# A nanobody against a SPOR domain-containing protein

The starting design is a 116-residue nanobody that sits across the strands of its target, a SPOR domain-containing protein from a Peptococcaceae bacterium, and reaches the helices beside them.

Target sequence: MADWINGPCFYVSCVDGDKFVLLAGPFRTHQEALDLVDKAAKLACKLDRKAAFYSFGTVKMADGHKQGILNKYLGV

Starting nanobody: QVQLQESGGGLVQAGGSLRLSCVASGRDARMLSVVWFRQAPGKERKFVAAIKDGDTDYAESVKGRFTISRDNAKNTVHLQMNSLKPEDTAVYYCHSVLSDDRLHYWGKGTQVTVSS

The predicted pose of the binder on its target:
């Protein structure tokens, strides 16, 4: 079973042109997501050269059903 | 919660110009990266232009006609839109991540209508 959070949670996220993408999470605290934004952004840039122009940040979500696409690479 | 505010939209004839502005009102946080999108009626929202750390990127359909710029003193980003065409008609939205909380913010949009 994938770990998920029932209730408000945070992710590291980006806006990739017209796409909104969850990079890392879910996390129970905003600080956990904040601590990983720069690491996730650097990793995204290594994997996709266009990521240099993506808008990296954090987002609060109503639940943590989805896993961030970089979780495996980030060790989360 | 703070919202981004777009302004400068309106009705203009083809070949004309408009200058859009995006601000993070009520807050002293810097907009880290700013992206403009547009959405025409019945269409998906599409990327227009971005500015990040002084670097810019544009959709191919607007290159050479639109210029994105930042006024750091006013914490404002502008989109200068020249040589406007009817196909530029859309609601224009700005998006940013603010420096203080690193959260994503969107504006409500500003209508641009280009008549032929």
């Amino acid at each position: 079973m994938a770990d998920w959070i029932n209730g408000p949670c945070f992710y590291v996220s980006c806006v990739d042109g017209d796409k909104f993408v969850l990079l890392a999470g879910p996390f129970r605290t905003h600080q956990e997501a904040l601590d990983l934004v720069d690491k996730a952004a650097k990793l995204a840039c290594k994997l996709d050269r266009k990521a240099a122009f993506y808008s990296f940040g954090t987002v609060k979500m109503a639940d943590g059903h989805k896993q961030g696409i970089l979780n495996k690479y980030l060790g989360v | 919660q703070v919202q981004l505010q777009e302004s400068g939209g309106g009705l203009v004839q083809a070949g004309g110009s408009l200058r859009l502005s995006c601000v993070a009102s009520g807050r002293d946080a810097r907009m880290l990266s700013v992206v403009w999108f547009r959405q025409a009626p019945g269409k998906e929202r599409k990327f227009v232009a971005a500015i990040k750390d002084g670097d810019t990127d544009y959709a191919e359909s607007v290159k050479g006609r639109f210029t994105i710029s930042r006024d750091n003193a006013k914490n404002t980003v502008h989109l200068q839109m020249n040589s406007l065409k009817p196909e530029d008609t859309a609601v224009y939205y700005c998006h940013s991540v603010l420096s203080d909380d690193r959260l994503h913010y969107w504006g409500k949009g500003t209508q641009v209508t280009v008549s032929s």

All structures and binding outcomes here are predictions, with no experimental measurements behind them. Numbering runs sequentially along each chain and follows no antibody scheme.

The binder's third complementarity-determining loop, CDR3, lies over the target's strand segments Ser13 to Val15 and Ser55 to Thr58, and extends to the helical residues His30, Leu34, Val37 and Asp38. CDR1 meets target Ser55, CDR2 meets target Ala52 and Phe53, and the binder's framework residues Phe37 and Trp106 rest against target Val15. Each new design is made from the best one so far, the incumbent, and compared with it.

## The target's strands and flanking helices

The first design has phenylalanine in place of binder Lys52 and serine in place of Val97. Relative to the incumbent, it is predicted to bind worse. Lys52 donates a hydrogen bond to the backbone of target Ala52, while Val97 covers target Ser55, Phe56 and Gly57. A phenylalanine side chain cannot make that bond, and serine offers less nonpolar surface. Either loss could matter, but the new complex cannot be modelled reliably.

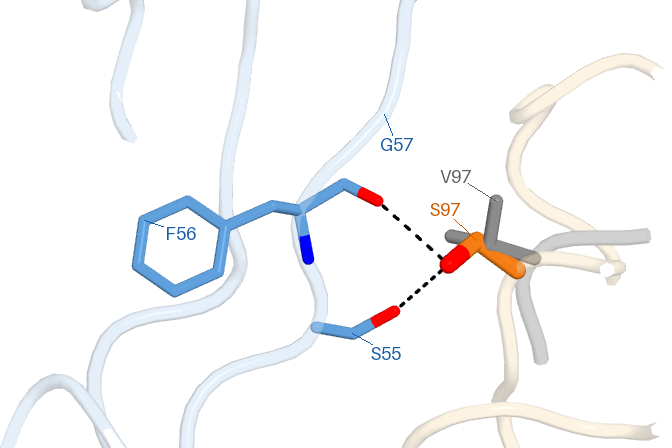
Serine in place of binder Val97 near target Ser55, Phe56 and Gly57, with the old side chain gray, the new one orange and target residues blue. Dashes in these pictures mark polar contacts in a single prediction; the text goes by what most predictions agree on, which may be fewer bonds.

With phenylalanine in place of binder Arg102, predicted binding is weaker. The arginine lies against target Leu34 and Val37, forms a salt bridge with Asp38 and hydrogen-bonds through its backbone to Thr58. Phenylalanine is nonpolar but has no charge to offer the aspartate, a plausible cost, although its placement is uncertain.

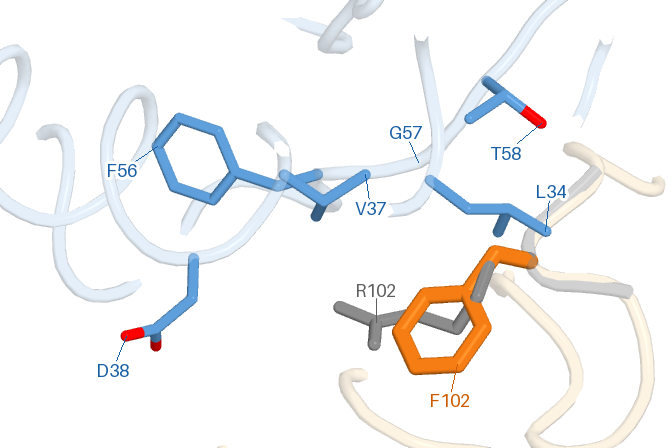
Phenylalanine in place of binder Arg102, near target Leu34, Val37 and Asp38.

If tyrosine goes in place of binder Ser33, in CDR1, binding is expected to stay about flat. Serine hydrogen-bonds to target Ser55, whereas the ring spreads over target Tyr54, Ser55 and Phe56. The broader contact may simply offset the lost bond. The incumbent keeps its serine.

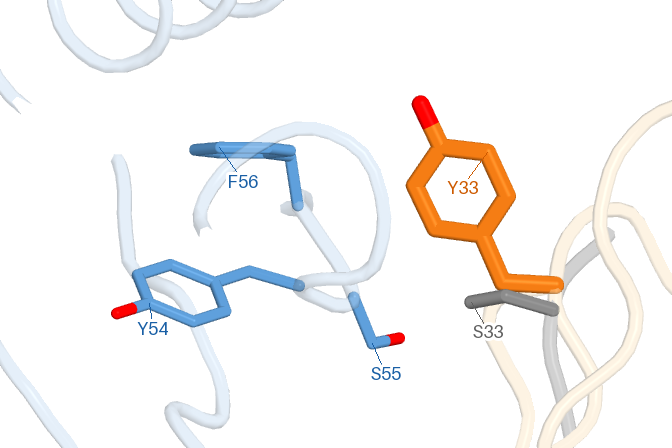
Tyrosine in place of binder Ser33, near target Tyr54, Ser55 and Phe56.

Glycine in place of binder Arg102 is a predicted regression from the incumbent. No dependable structure emerges. Glycine could in principle keep the backbone bonds to target Thr58, but it has no side chain to reach the helix and probably loosens the loop.

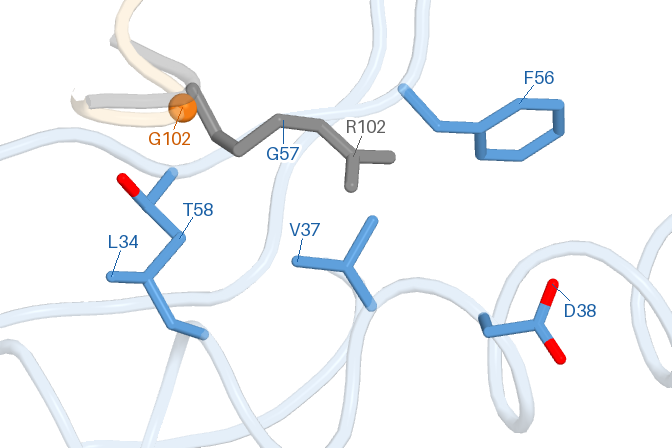
Glycine in place of binder Arg102, near target Leu34, Asp38 and Thr58.

Glutamate in place of binder Arg102 is computed to make a worse binder. This change would put a negative charge where arginine pairs with target Asp38. Repulsion is a reasonable inference, though there is no trustworthy model to confirm it.

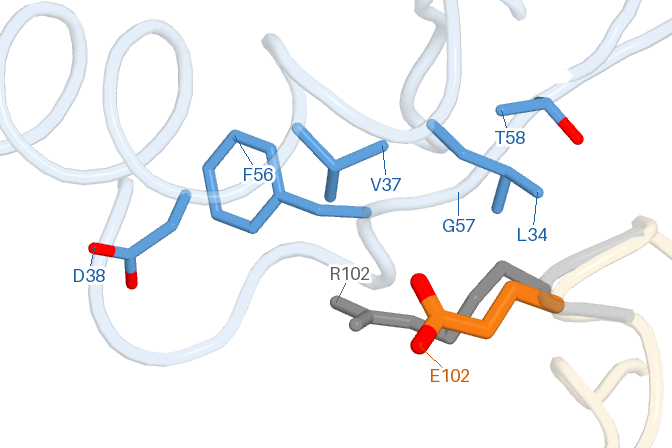
Glutamate in place of binder Arg102, near target Leu34, Val37 and Asp38.

Relative to the incumbent, a design with tyrosine in place of binder Arg102 is predicted to bind worse. Its position on the target is also unresolved. A hydroxyl can hydrogen-bond but cannot replace a salt bridge. Taken together, the replacements here suggest that the helix favors arginine's combination of a long aliphatic stem and a positive tip.

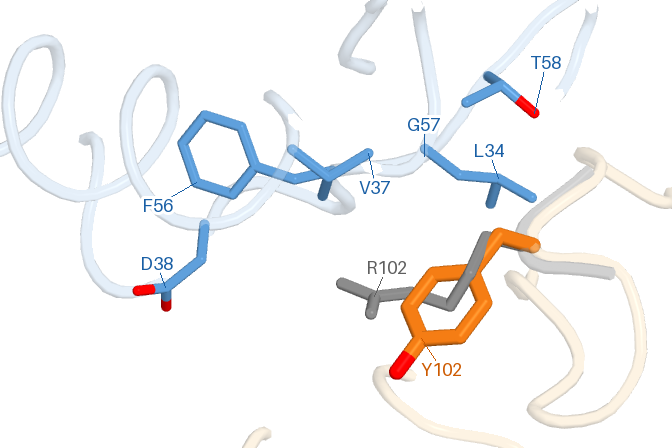
Tyrosine in place of binder Arg102, near target Val37, Asp38 and Thr58.

With glutamine in place of binder Leu103 and threonine in place of His104, modelled binding is weaker. In the incumbent, Leu103 touches target His30 and Thr58, and His104 hydrogen-bonds to target Ser13 while nestling among Cys14, Val15, Phe20 and Gly57. A more polar residue followed by a shorter one may cover this surface poorly, but the new arrangement is uncertain and the changes cannot be judged separately.

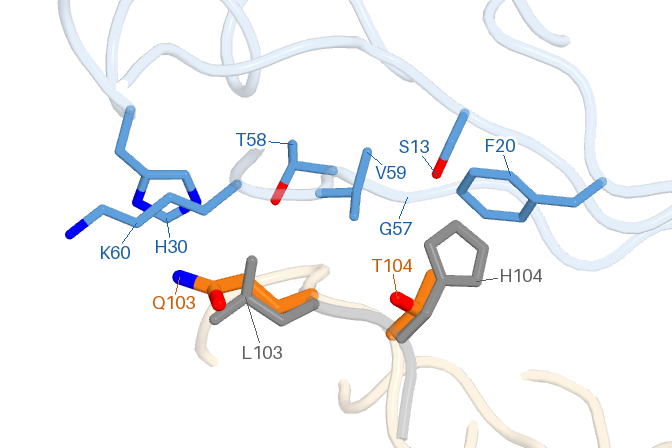
Glutamine in place of binder Leu103 and threonine in place of His104, near target Ser13, Phe20, His30 and Thr58.

## CDR1 and CDR2 around target Phe53 and Ser55

If threonine goes in place of binder Ser33 and leucine in place of Asp55, binding is predicted to go up. Position 33 trades its hydrogen bond to target Ser55 for close packing with the same residue. Binder position 55 touches target Phe53 before and after, and leucine seems a more natural partner than a carboxylate for that ring. Neither change is tested alone, and both pass into the new incumbent.

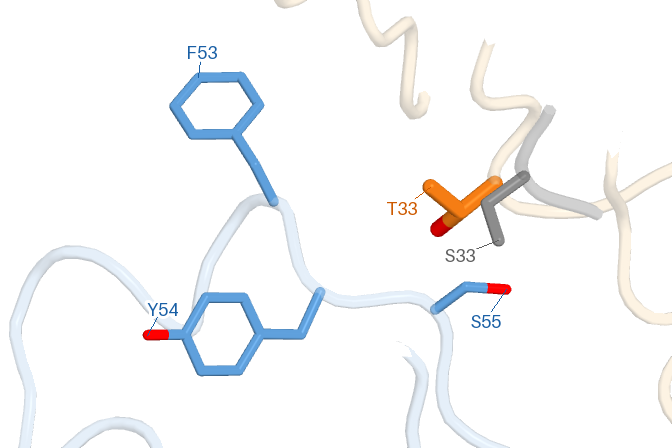
Threonine in place of binder Ser33, near target Phe53, Tyr54 and Ser55.

Leucine in place of binder Val35, in CDR1, is a predicted improvement on the incumbent. Valine only grazes target Ser55, while the longer leucine settles against both Ser55 and Val15, presumably filling a gap. Elsewhere, binder Ala50 gains contact with target Phe53, and binder Phe37 loses contact with target Asp18. Leu35 is carried forward.

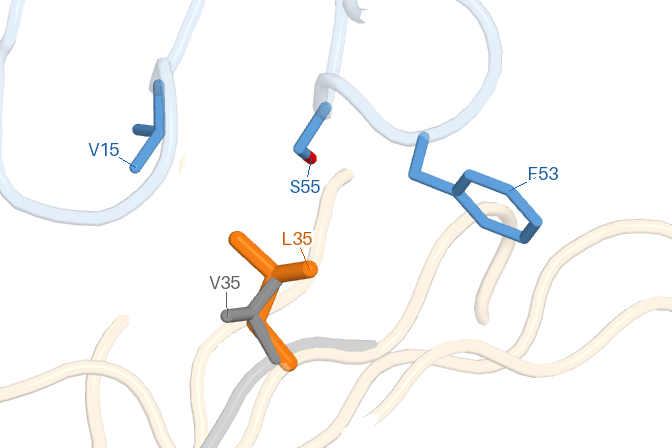
Leucine in place of binder Val35, near target Val15, Phe53 and Ser55.

Isoleucine in place of binder Thr33, with arginine in place of Lys52, is expected to make a worse binder. Isoleucine reaches target Phe53 as well as Ser55, and arginine keeps the bond to the backbone of target Ala52. Binder His95 and His104 also gain contact with target Ser55. However, binder Leu35 loses target Val15 and Ser55, binder Val97 loses target Phe56, and binder Glu44 approaches the like-charged target Asp18. The added bulk may shift the interface unfavorably.

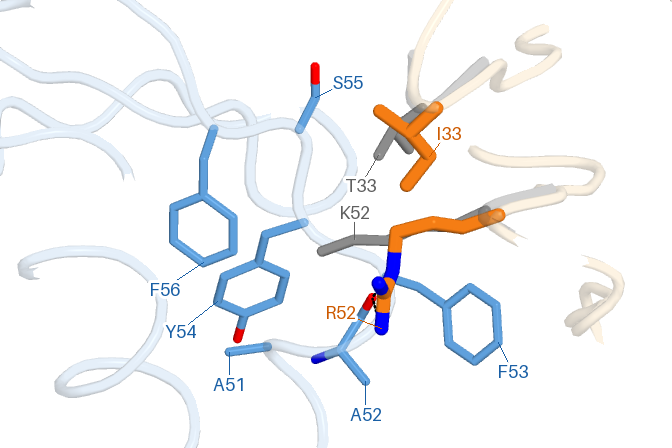
Isoleucine in place of binder Thr33 and arginine in place of Lys52, near target Ala52, Phe53 and Ser55.

Compared with the incumbent, a design with alanine in place of binder Thr33 and tryptophan in place of Asp57 is predicted to bind worse. The positions keep their respective target partners, Ser55 and Phe53, and binder Lys52 and His104 gain hydrogen bonds to the target's backbone. Yet binder Leu35, Ala50 and Val97 part from target Ser55, Phe53 and Phe56, respectively. That lost packing may outweigh the new bonds.

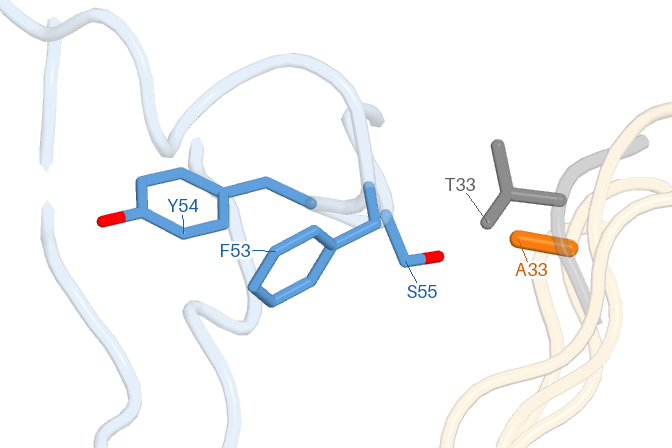
Alanine in place of binder Thr33, near target Phe53, Tyr54 and Ser55.

## The strand surface around target Ser13 and its borders

With asparagine in place of binder Asp101 and isoleucine in place of His104, computed binding is far weaker. Position 101 keeps its backbone bond to target His30, and both new residues bond through their backbones to target Thr58. Isoleucine still touches target Phe20, but gives up histidine's hydrogen bond to Ser13 and its fit against Ser13, Cys14 and Gly57. That is a likely cost, though the paired changes leave the cause open.

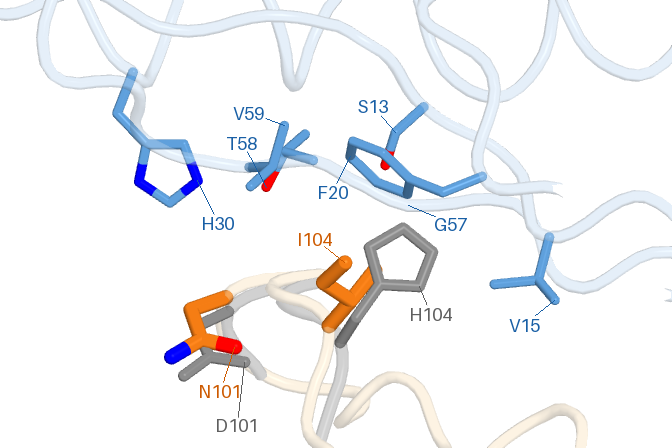
Asparagine in place of binder Asp101 and isoleucine in place of His104, near target Ser13, Phe20, His30 and Thr58.

If alanine goes in place of binder His104, binding is expected to fall steeply. The complex cannot be placed with confidence, but this single change isolates the side chain. A methyl group cannot hydrogen-bond to target Ser13 and probably leaves much of histidine's space empty.

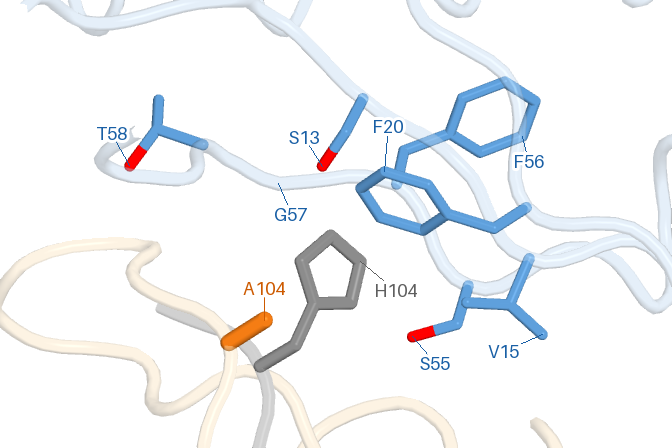
Alanine in place of binder His104, near target Ser13, Phe20 and Gly57.

Isoleucine in place of binder Lys52, in CDR2, brings essentially no predicted change from the incumbent. The hydrogen bond to the backbone of target Ala52 gives way to nonpolar contact with target Phe53, apparently an even trade. Lysine stays.

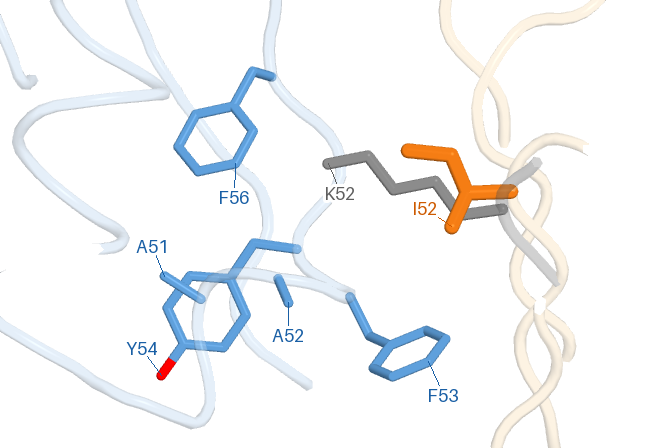
Isoleucine in place of binder Lys52, near target Ala52, Phe53 and Tyr54.

Arginine in place of binder His104 is predicted to make a far better binder. Histidine hydrogen-bonds only to target Ser13. Arginine bonds to the side chains and backbones of both target Ser13 and Ser55, lies along Ser13, Cys14, Val15 and Val59, and pairs its own backbone with that of Thr58. Its length and donor-rich tip seem to let it bridge the strands.

Around it, binder Phe37 gains target Phe20, and binder Lys52 gains target Phe53 and a bond to the backbone of Tyr54. Binder Leu35 loses target Val15 and Ser55, and binder His95 also loses Val15, so lost packing alone does not decide an outcome. This design becomes the incumbent.

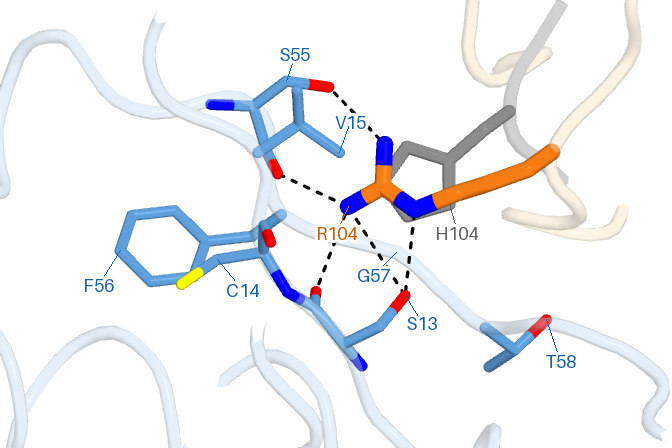
Arginine in place of binder His104, near target Ser13, Val15, Ser55 and Thr58.

Relative to this incumbent, a design with serine in place of binder Arg104 is predicted to bind far worse. Serine hydrogen-bonds to target Ser13 and Thr58, but loses the link to Ser55 and arginine's packing. Binder Phe37 and His95 regain target Val15, while binder Phe37 and Trp106 leave target Phe20. Binder Asp57 also moves away from the like-charged target Asp16, without rescuing the design. Polarity at position 104 appears insufficient without reach.

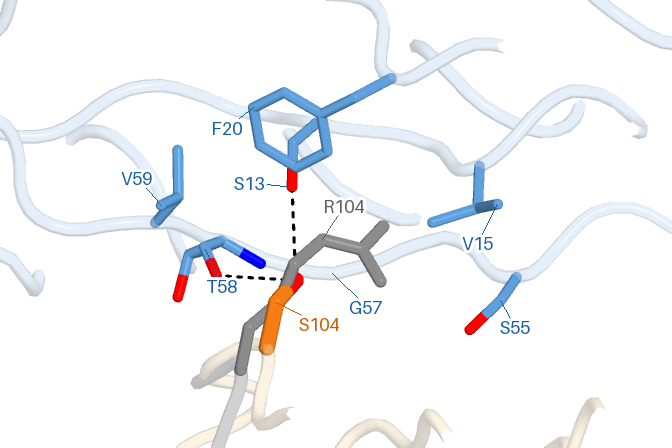
Serine in place of binder Arg104, near target Ser13, Ser55 and Thr58.

With valine in place of binder Thr33 and tyrosine in place of Asp101, predicted binding is far weaker. In the incumbent, Thr33 rests against target Ser55, and Asp101 bonds to target His30 through its backbone. These modest contacts do not explain so large a drop, and the design yields no reliable structure to inspect.

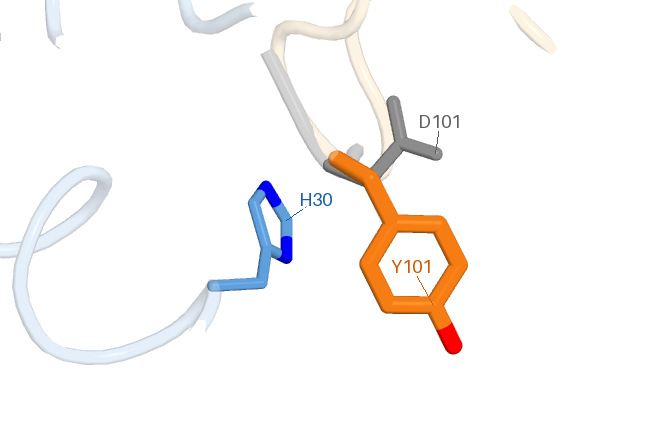
Tyrosine in place of binder Asp101, near target His30.

If asparagine goes in place of binder Leu103 and valine in place of Arg104, binding is expected to drop sharply. In this incumbent, Leu103 lies against target Phe10, Thr58 and Val59, a largely nonpolar patch that should suit asparagine poorly. Valine's side chain cannot reproduce arginine's bonds to the target's serines. Both changes may contribute, though the new geometry is unresolved.

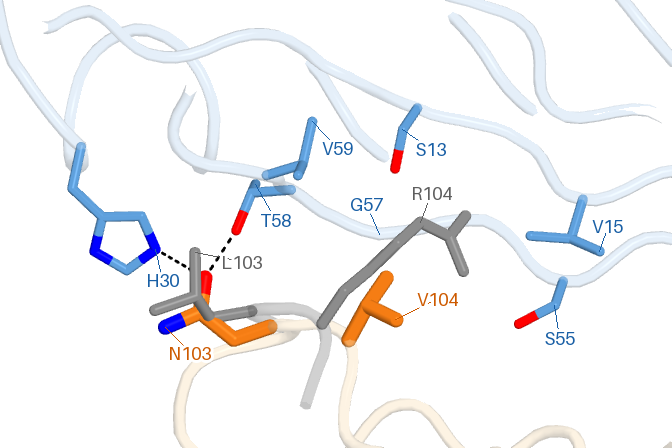
Asparagine in place of binder Leu103 and valine in place of Arg104, near target Ser13, Ser55, Thr58 and Val59.

## The whole interface

The best design overall has threonine in place of Ser33, leucine in place of Val35, leucine in place of Asp55 and arginine in place of His104. It is predicted to bind far better than the starting nanobody, and its interface is modelled with confidence.

Final nanobody: QVQLQESGGGLVQAGGSLRLSCVASGRDARMLTVLWFRQAPGKERKFVAAIKDGLTDYAESVKGRFTISRDNAKNTVHLQMNSLKPEDTAVYYCHSVLSDDRLRYWGKGTQVTVSS

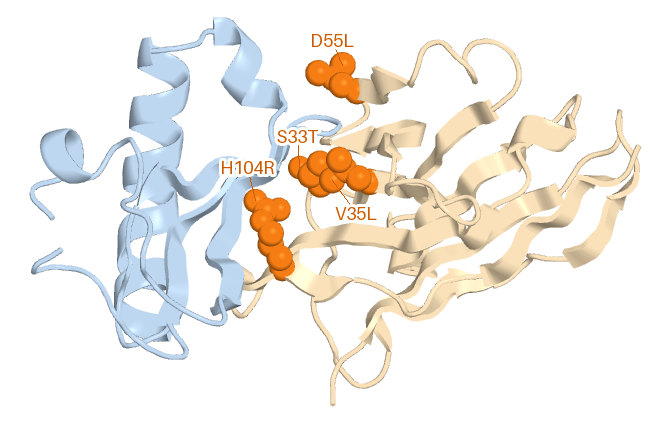
The whole final complex, with the target pale blue, the binder pale orange and the side chains that differ from the start shown as orange spheres.

The predictions favor a binder anchored by CDR3 positions 102 to 104. Position 102 wants a long, positive side chain that can lie along target Leu34 and Val37 and pair with Asp38. Position 104 wants a long hydrogen-bond donor that reaches both target Ser13 and Ser55. Arginine is the best residue tried at each, and both backbones bond to target Thr58. Between them, leucine appears to suit target Phe10 and Val59, although it is never changed alone.

Around this anchor, the predictions favor moderately sized side chains that pack well. Binder Thr33 and Leu55 help as a pair beside target Ser55 and Phe53. Binder Leu35 helps when introduced, though the contacts it gains do not persist in the final model. There is some latitude here, since tyrosine at binder position 33 and isoleucine at 52 are each about neutral where tried.

The predictions argue against aromatic, acidic or absent side chains at binder position 102, and against short or purely nonpolar ones at 104. Polar replacements at 103, changes at 101 and extra bulk at 52 or 57 also call for caution, but that evidence comes only from paired changes.